# Side-chain swaps in an antibody Fv against a PadR family regulator

Target, a PadR family transcriptional regulator from Bacteroidota: MIAEKIKAQLRTGVLEYCVMQILRRGEVYASDIIDELLEEDLIKVEGIIYPLLMRLKHENLVQYEWSEAQNGLPKKHYQLTDSGQNTIKALDQTWIEINKSAKKIKKKTDEQLKTAKETNEEK

Starting Fv: VH: QVQLVQSGAEVKKPGASVKVSCKASGYTFTGYQINWVRQAPGQGLEWMGWIYAGRGKKDYAQKVQGRVTMTADTSTSTAYMDLRSLRSDDTAVYYCARRGSDDDDADAHVWGQGTTVTVSS VL: DIVMTQTPLSLSVTPGQPASISCKSSQSVLEIFGYSLLYWYLQKPGQPPQLLIYEASNRASGVPDRFSGSGSGTDFTLKISRVEAEDVGIYYCMQLHFDERTFGQGTKVEIK

Backbone model:
């Protein structure tokens, strides 16, 4: 269904931005990222995060180090690379501009539809 | 080594409840979702819901919404699935499952051994 | 809701011969940076399911190279180049999306 494809494209872009913003805080486990995304209702399926992190690593925006977790099992800590830090800084301004323009377009559309509806009802 | 060990088989009458346990070991229990999946005799796999023990978040499949409660006890690293108002079509093997800590590590995608729940009059 | 449809539902194979299982999705499977979130599981008799293929085409650790996955969009295929007796069981595809996950109905593979 084309509507679901469009929604997925939008959510994927937002998700990538949000994950990179979390990684600006420093070294984090994937579970820390998942925890916040679940809390903010940005995801319901944790498995989505792992392919995203792997892709960001392949793009040299994210790196990880192995560390010893509780009970001795290895666990990855993720952090932004220098390239990742520069990328998210550039995206901040772009995000602000896109959000502002999109909200303005939606507001204009909603007001025009209200006016059209009111005109039809008066007839 | 990541393991999920489930409670034993249950036989129940229609209208009763069942509570299946899933004890986790070998990883940080609060860091991962536990998914519940069931399989009716001769049928395929059906996702029932998940619980994330770290924050107590959960989500249920719409088909079982209102009849299921998923909980976790972090002190024992045990997840629970409570299914109420049992019907004969709830007869199934119930699995808990955890996704790996890394997508490219098959040993980290762990399923419990399954718990057979039989609902018969 | 995303529906996953497998064909065939049952397959009888002579040992050493190839097998192919199709999985079709009612809408495009989520793709994150070129990774289709499509997974294949094998449930051997009396066992819980085990992961064979992750992200459409990647073999899980310990899975023999006679198993391969391919596809994109709505159409995915699992191939077994030479079926062995240990490959008997039910094969499931599964998709992951932001808010849901869905299994196919399963394909039972038997030896003739």
């Amino acid at each position: 269904m084309i509507a679901e494809k469009i929604k997925a494209q939008l959510r994927t872009g937002v998700l990538e931005y949000c994950v990179m913003q979390i990684l600006r805080r420093g070294e984090v486990y994937a579970s820390d990222i998942i925890d916040e995304l679940l809390e903010e209702d940005l995801i319901k399926v944790e498995g989505i995060i792992y392919p995203l992190l792997m892709r960001l690593k392949h793009e040299n925006l994210v790196q990880y180090e192995w560390s010893e977790a509780q009970n001795g099992l290895p666990k990855k800590h993720y952090q932004l690379t220098d390239s990742g830090q520069n990328t998210i800084k550039a995206l901040d301004q772009t995000w602000i501009e896109i959000n502002k323009s999109a909200k303005k377009i939606k507001k204009k559309t909603d007001e025009q539809l209200k006016t059209a509806k009111e005109t039809n009802e008066e007839k | 080594q990541v393991q999920l060990v489930q409670s034993g088989a249950e036989v129940k009458k229609p209208g009763a409840s069942v509570k299946v346990s899933c004890k986790a070991s070998g990883y940080t229990f609060t860091g991962y979702q536990i998914n519940w999946v069931r399989q009716a005799p001769g049928q395929g796999l059906e996702w029932m819901g998940w619980i994330y023990a770290g924050r107590g978040k959960k989500d249920y499949a719409q088909k079982v919404q209102g009849r299921v409660t998923m909980t976790a006890d972090t002190s024992t690293s045990t997840a629970y699935m409570d299914l109420r108002s049992l019907r004969s079509d709830d007869t199934a093997v119930y699995y808990c499952a955890r996704r790996g800590s890394d997508d490219d590590d098959a040993d980290a995608h762990v399923w419990g051994q399954g718990t057979t729940v039989t609902v018969s009059s | 809701d995303i529906v996953m449809t497998q064909t065939p539902l049952s397959l009888s194979v002579t040992p050493g011969q190839p097998a192919s299982i199709s999985c079709k999705s009612s809408q495009s499977v989520l793709e994150i940076f070129g990774y289709s979130l499509l997974y294949w599981y094998l449930q051997k008799p009396g066992q819980p399911p085990q992961l064979l293929i992750y992200e459409a085409s990647n073999r899980a650790s310990g899975v023999p190279d006679r198993f391969s996955g391919s596809g994109s969009g709505t159409d995915f295929t699992l191939k077994i180049s030479r079926v062995e007796a240990e490959d008997v069981g039910i094969y499931y595809c599964m998709q992951l999306h932001f808010d849901e996950r869905t299994f196919g109905q399963g394909t039972k593979v038997e030896i003739k």

The site was largely helical. The light chain covered a mostly nonpolar patch around target L15, I48, P51 and L52, while the heavy chain met acidic target D35, E39 and D41. Both chains hydrogen-bonded to the target loop carrying K44 and V45.

Numbering runs sequentially along each chain, and antibody residues are marked heavy or light. Each candidate was compared with the parent sequence, the best design up to that point. All structures and effects came from a predictive model, and real binding may differ.

## Light F to S at position 98

Predicted affinity fell sharply with this swap. Light F98 had packed against target A8, R11, T12, L15 and I48, with backbone hydrogen bonds to target K44 and V45. The candidate could not be placed reliably, probably because serine was too small to fill the ring's space.

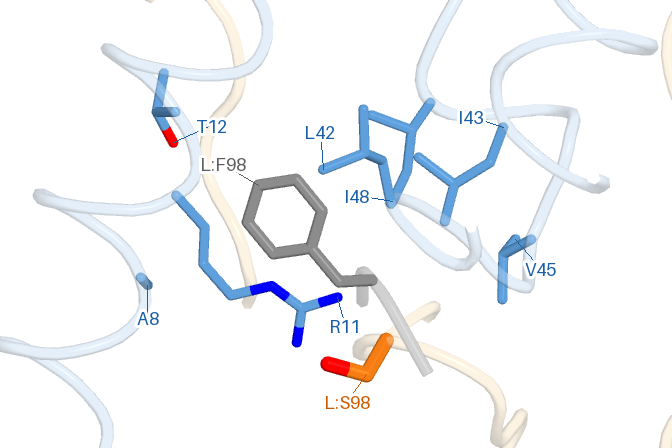
Light F (gray) to S (orange) at position 98, laid onto the parent's pose, with target residues including A8, R11 and I48 in blue. In every panel, a dashed line is a polar contact in that particular model; the text goes by what most predictions agree on, which may be fewer bonds.

## Heavy G to K at position 54

Lysine raised predicted affinity and was carried forward. Glycine had made no steady contact, whereas lysine packed against target D35 and formed a salt bridge with it. Positive charge plausibly suited this acidic helix, although neighbouring contacts also shifted, including a new hydrogen bond from heavy Y52 to target D35.

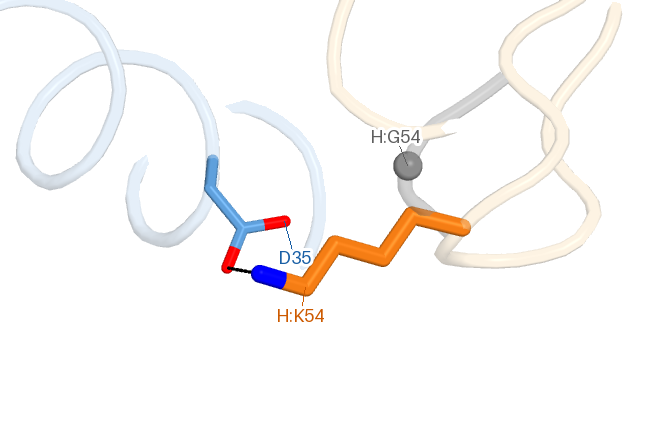
Heavy G to K at position 54, with target D35.

## Light L to I at position 96

Predicted affinity held steady, so leucine stayed. In the parent sequence it touched target V45; isoleucine kept that contact and added target G47. The two similarly sized nonpolar side chains appeared interchangeable.

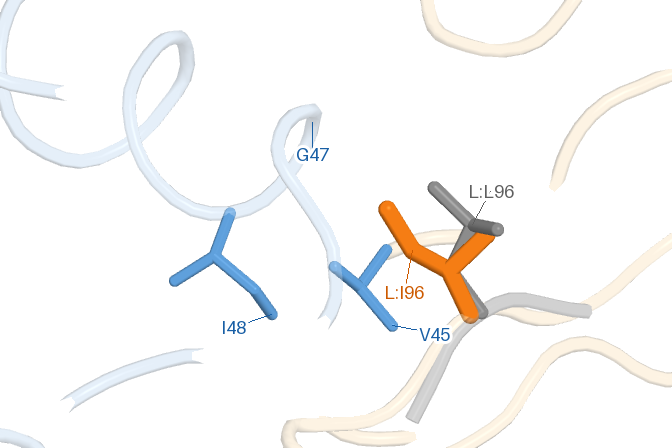
Light L to I at position 96, with target V45, G47 and I48.

## Heavy A to S at position 53, heavy H to Y at 109, light I to W at 32

Predicted affinity rose, and all three swaps entered the parent sequence. Neither heavy position made steady contact before or after. Light I32 had touched target I48, P51 and L52; tryptophan spread across target T12, L15, E16, P51, L52 and R55 and hydrogen-bonded to the target I48 backbone. Its broad ring was a plausible contributor, but was never tested alone.

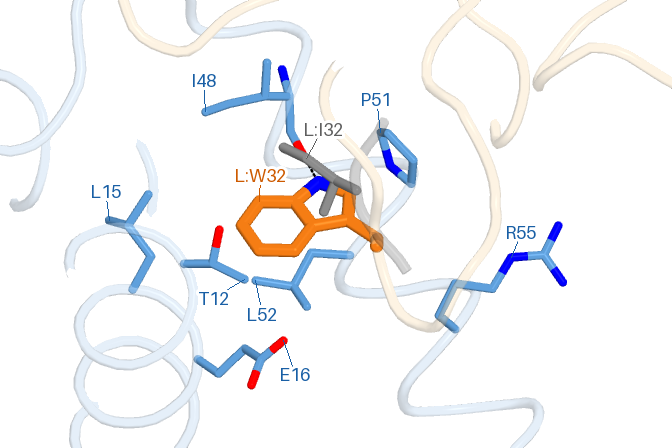
Light I to W at position 32, with target T12, L15, E16, I48, P51, L52 and R55.

## Light D to S at position 99

This swap left predicted affinity about level and was not kept. Aspartate had formed a salt bridge with target R11 and rested against target K44. Serine hydrogen-bonded to the same arginine, suggesting that a neutral polar partner sufficed.

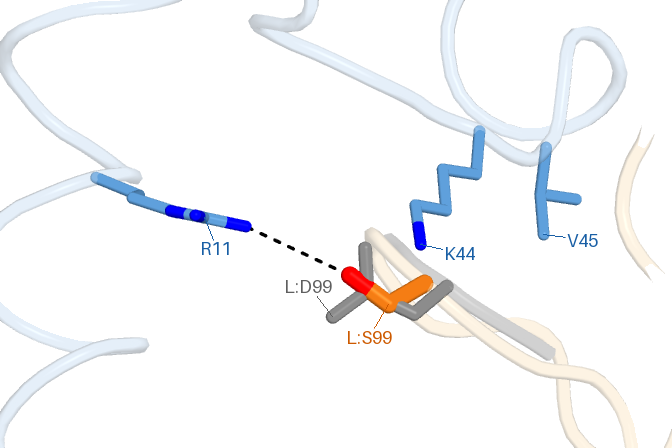
Light D to S at position 99, with target R11, K44 and V45.

## Heavy Q to S at position 33

Predicted affinity barely moved, and glutamine remained. It had hydrogen-bonded to the backbone of target K44 and E46, while the shorter serine bonded only to the latter. Heavy K54 also moved its salt bridge from target D35 to D32, so local rearrangement may have compensated.

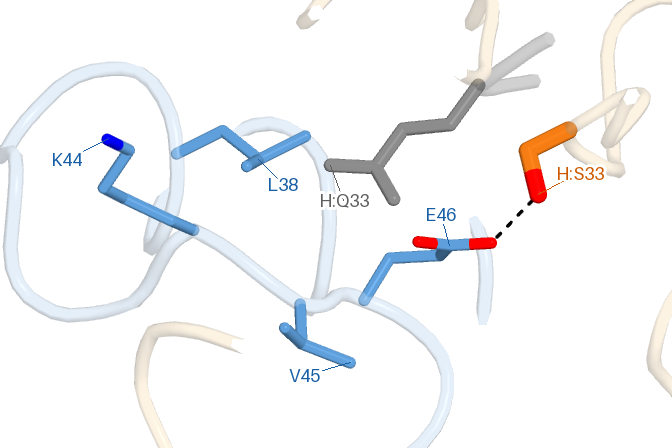
Heavy Q to S at position 33, with target L38, K44, V45 and E46.

## Light E to R at position 31, D to S at 99, R to N at 101

Together these swaps caused a steep fall in predicted affinity. Light position 31 only grazed target T12 in either form, light 99 lost its salt bridge to target R11, and light 101 lost faint contact with target V45 and G47. Light W32 also lost its hydrogen bond to target I48. Since the serine alone had been tolerated, the other swaps or the combination were probably responsible.

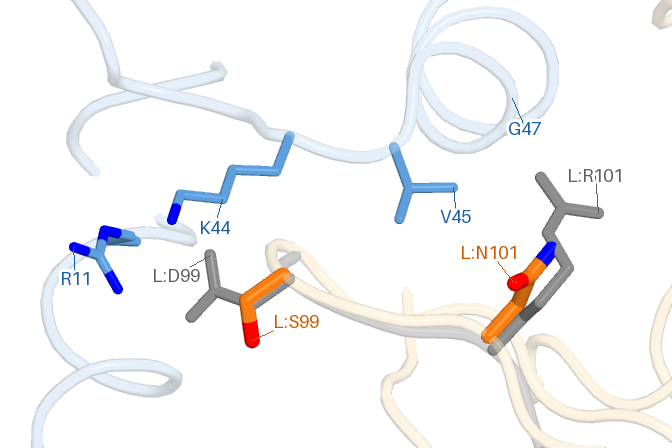
Light D to S at position 99 and R to N at 101, with target R11, K44, V45 and G47.

## Light F to L at position 33

With leucine, predicted affinity fell. Phenylalanine had lain against target R55 and L56, but leucine reached only the arginine. The smaller side chain seemed to cover this helix less well.

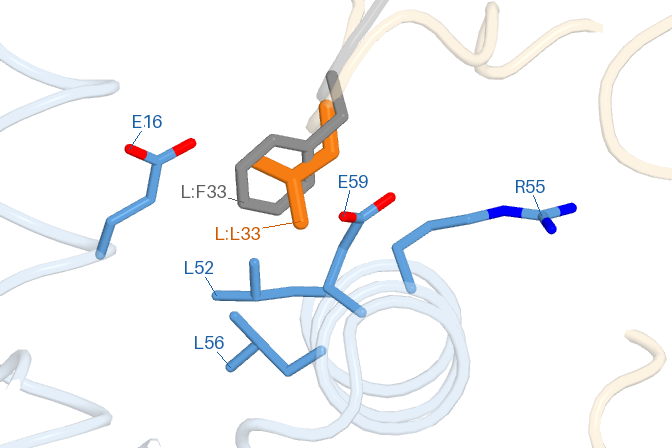
Light F to L at position 33, with target E16, L52, R55, L56 and E59.

## Light E to W at position 55

Predicted affinity was essentially unchanged, and the parent sequence stood. Glutamate's salt bridge with target R55 gave way to ring packing against target Y50, P51 and M54. The added nonpolar contact may only have offset the polar interactions lost here and elsewhere.

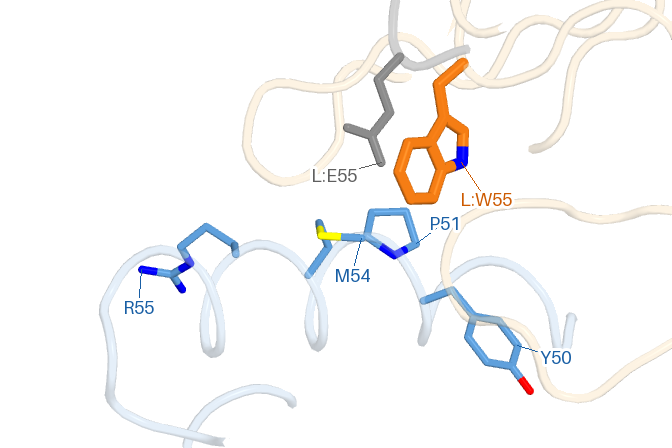
Light E to W at position 55, with target Y50, P51, M54 and R55.

## Heavy G to Q at position 100

Predicted affinity rose, making this candidate the parent sequence. Neither residue touched the target steadily, so direct contacts did not explain the gain. Heavy D105 gained packing against target Y50 and P51, suggesting that replacing a flexible glycine had repositioned or steadied CDR-H3.

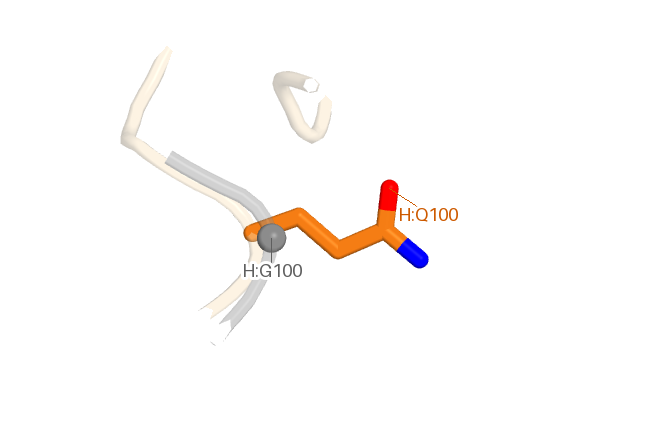
Heavy G to Q at position 100, with no target residue close enough to draw.

## Light L to Y at position 96

Tyrosine lowered predicted affinity. Contact moved from target G47 to V45, and light W32 lost its packing against target E16, L52 and R55. A position that had accepted isoleucine apparently could not take a bulky ring without disturbing its neighbours.

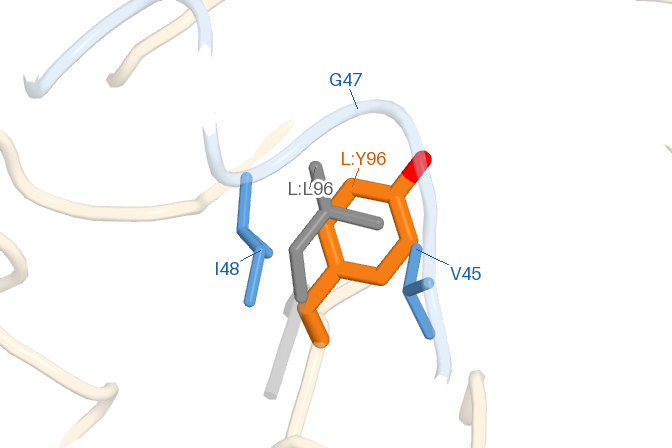
Light L to Y at position 96, with target V45, G47 and I48.

## Light Y to F at position 35

The swap made little difference to predicted affinity, and tyrosine was retained. Both rings lay against target R55, so the hydroxyl appeared dispensable.

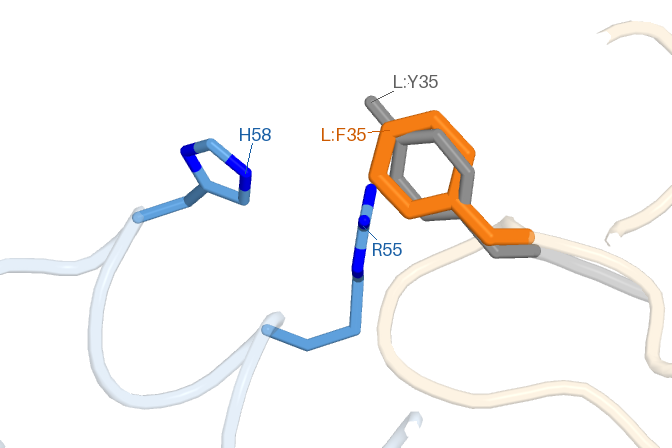
Light Y to F at position 35, with target R55 and H58.

## Heavy K to Y at position 54, heavy D to E at 103, light Y to H at 35

Predicted affinity stayed level, and none of these swaps was kept. Heavy Y54 lost lysine's contacts with target D35, while heavy Y52 gained packing there. Heavy E103 preserved the hydrogen bonds to target K76 and packed against target W66 and K75; light H35 added a hydrogen bond to target R55. Either gains balanced losses or the lysine salt bridge mattered little here.

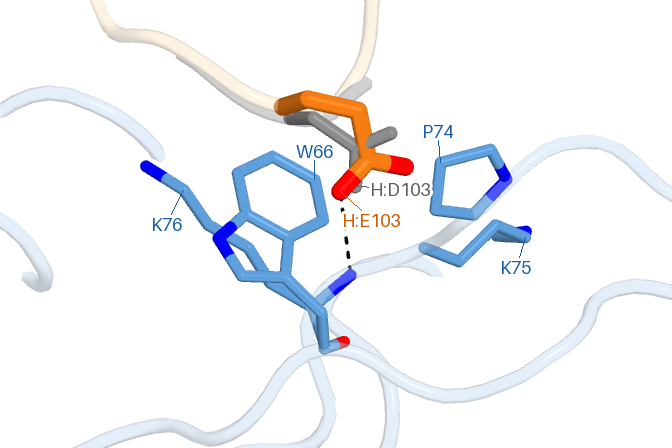
Heavy D to E at position 103, with target W66, P74, K75 and K76.

## Heavy D to Y at position 105, light Q to H at 27, light F to E at 98

This candidate fell in predicted affinity. Heavy Y105 kept target Y50 but lost P51 and M54, and light H27 lost marginal contact with target M1 and E4. Of the phenylalanine's partners, light E98 retained only target A8. A carboxylate probably suited that largely nonpolar surface poorly, though the swaps were not separated.

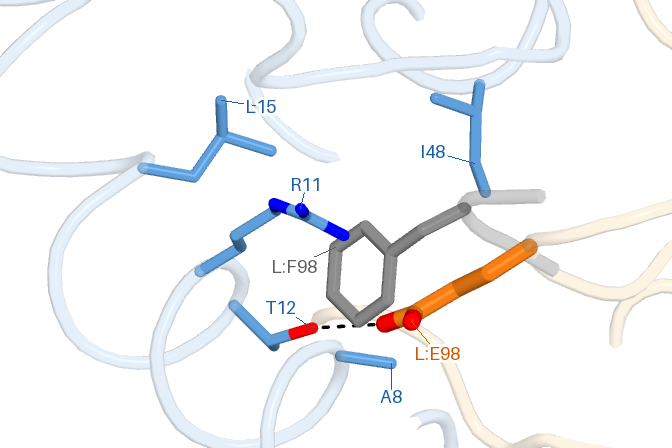
Light F to E at position 98, with target A8, R11, T12, L15 and I48.

## Heavy R to Y at position 55, heavy D to Y at 104, light Q to K at 27

A large fall in predicted affinity followed. Heavy Y55 hydrogen-bonded to target D35 and E39 but lacked arginine's salt bridge to the aspartate. Heavy position 104 still only brushed target Y50, and light K27 lost glutamine's faint contacts. Lost charge pairing may have contributed, as may the loss of heavy R99 and D102 packing against target Y50.

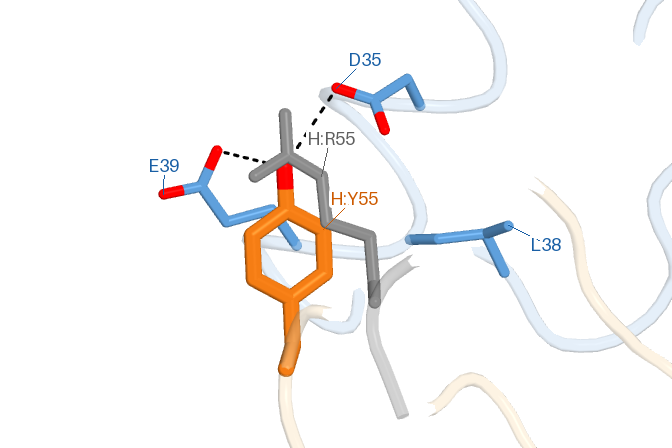
Heavy R to Y at position 55, with target D35, L38 and E39.

## Light N to F at position 58

Predicted affinity rose, and phenylalanine joined the parent sequence. Asparagine had made no steady contact, and the ring only skimmed target R55. Light L96 gained packing against target V45, but these small changes did not clearly explain the result.

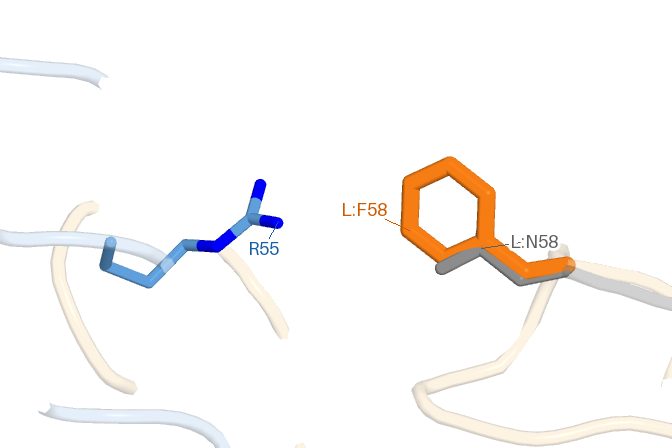
Light N to F at position 58, with target R55.

## Heavy R to S at position 99

Serine brought predicted affinity down. Arginine's packing against target Y50 was replaced by a hydrogen bond to target E46. Heavy D102 also lost its salt bridge to target K75, and heavy D103 a hydrogen bond to target K76, suggesting that arginine had helped position the loop.

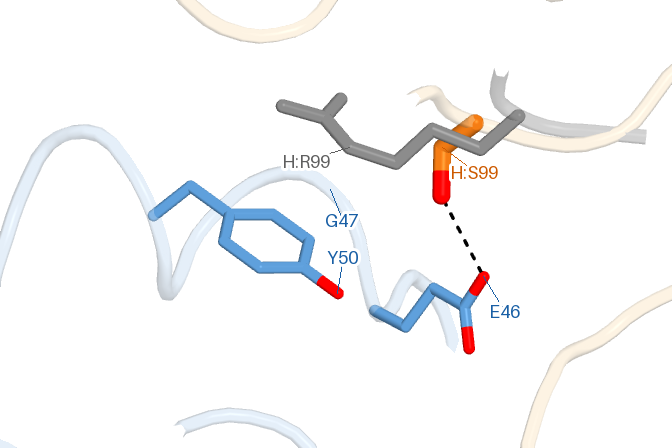
Heavy R to S at position 99, with target E46, G47 and Y50.

## The final design and what the predictions favored

The best design carried heavy S53, K54, Q100 and Y109 with light W32 and F58, and its predicted affinity was far above that of the starting Fv.

Final sequence: VH: QVQLVQSGAEVKKPGASVKVSCKASGYTFTGYQINWVRQAPGQGLEWMGWIYSKRGKKDYAQKVQGRVTMTADTSTSTAYMDLRSLRSDDTAVYYCARRQSDDDDADAYVWGQGTTVTVSS VL: DIVMTQTPLSLSVTPGQPASISCKSSQSVLEWFGYSLLYWYLQKPGQPPQLLIYEASFRASGVPDRFSGSGSGTDFTLKISRVEAEDVGIYYCMQLHFDERTFGQGTKVEIK

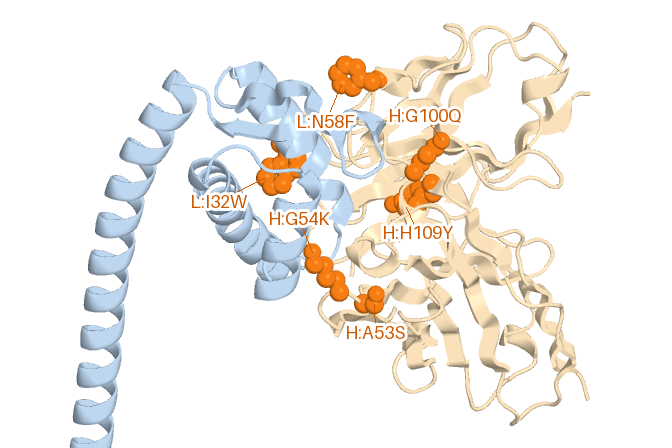
The final complex, with the target pale blue, the Fv pale orange and side chains differing from the start as orange spheres.

On the light chain, the predictions favored large aromatic side chains: light F98 against target A8, L15 and I48, light F33 against target R55 and L56, and light W32, introduced within a combination, reaching from target T12 to L52. Light 96 suited leucine or isoleucine, and light 58 favored phenylalanine for unclear reasons. Light 35, 55 and 99 and heavy 33 tolerated the single swaps tried.

On the heavy chain, the favored design set basic K54, R55 and K57 against target D35, E39 and D41, although the first lysine was replaceable in one combination. Heavy R99 and Q100 were preferred in a loop that reached target Y50, K75 and K76.

The predictions argued against serine at light 98 or heavy 99, leucine at light 33 and tyrosine at light 96. They also disfavored combinations that placed an acid at light 98, removed the charge at heavy 55, or altered light 31, 99 and 101 together.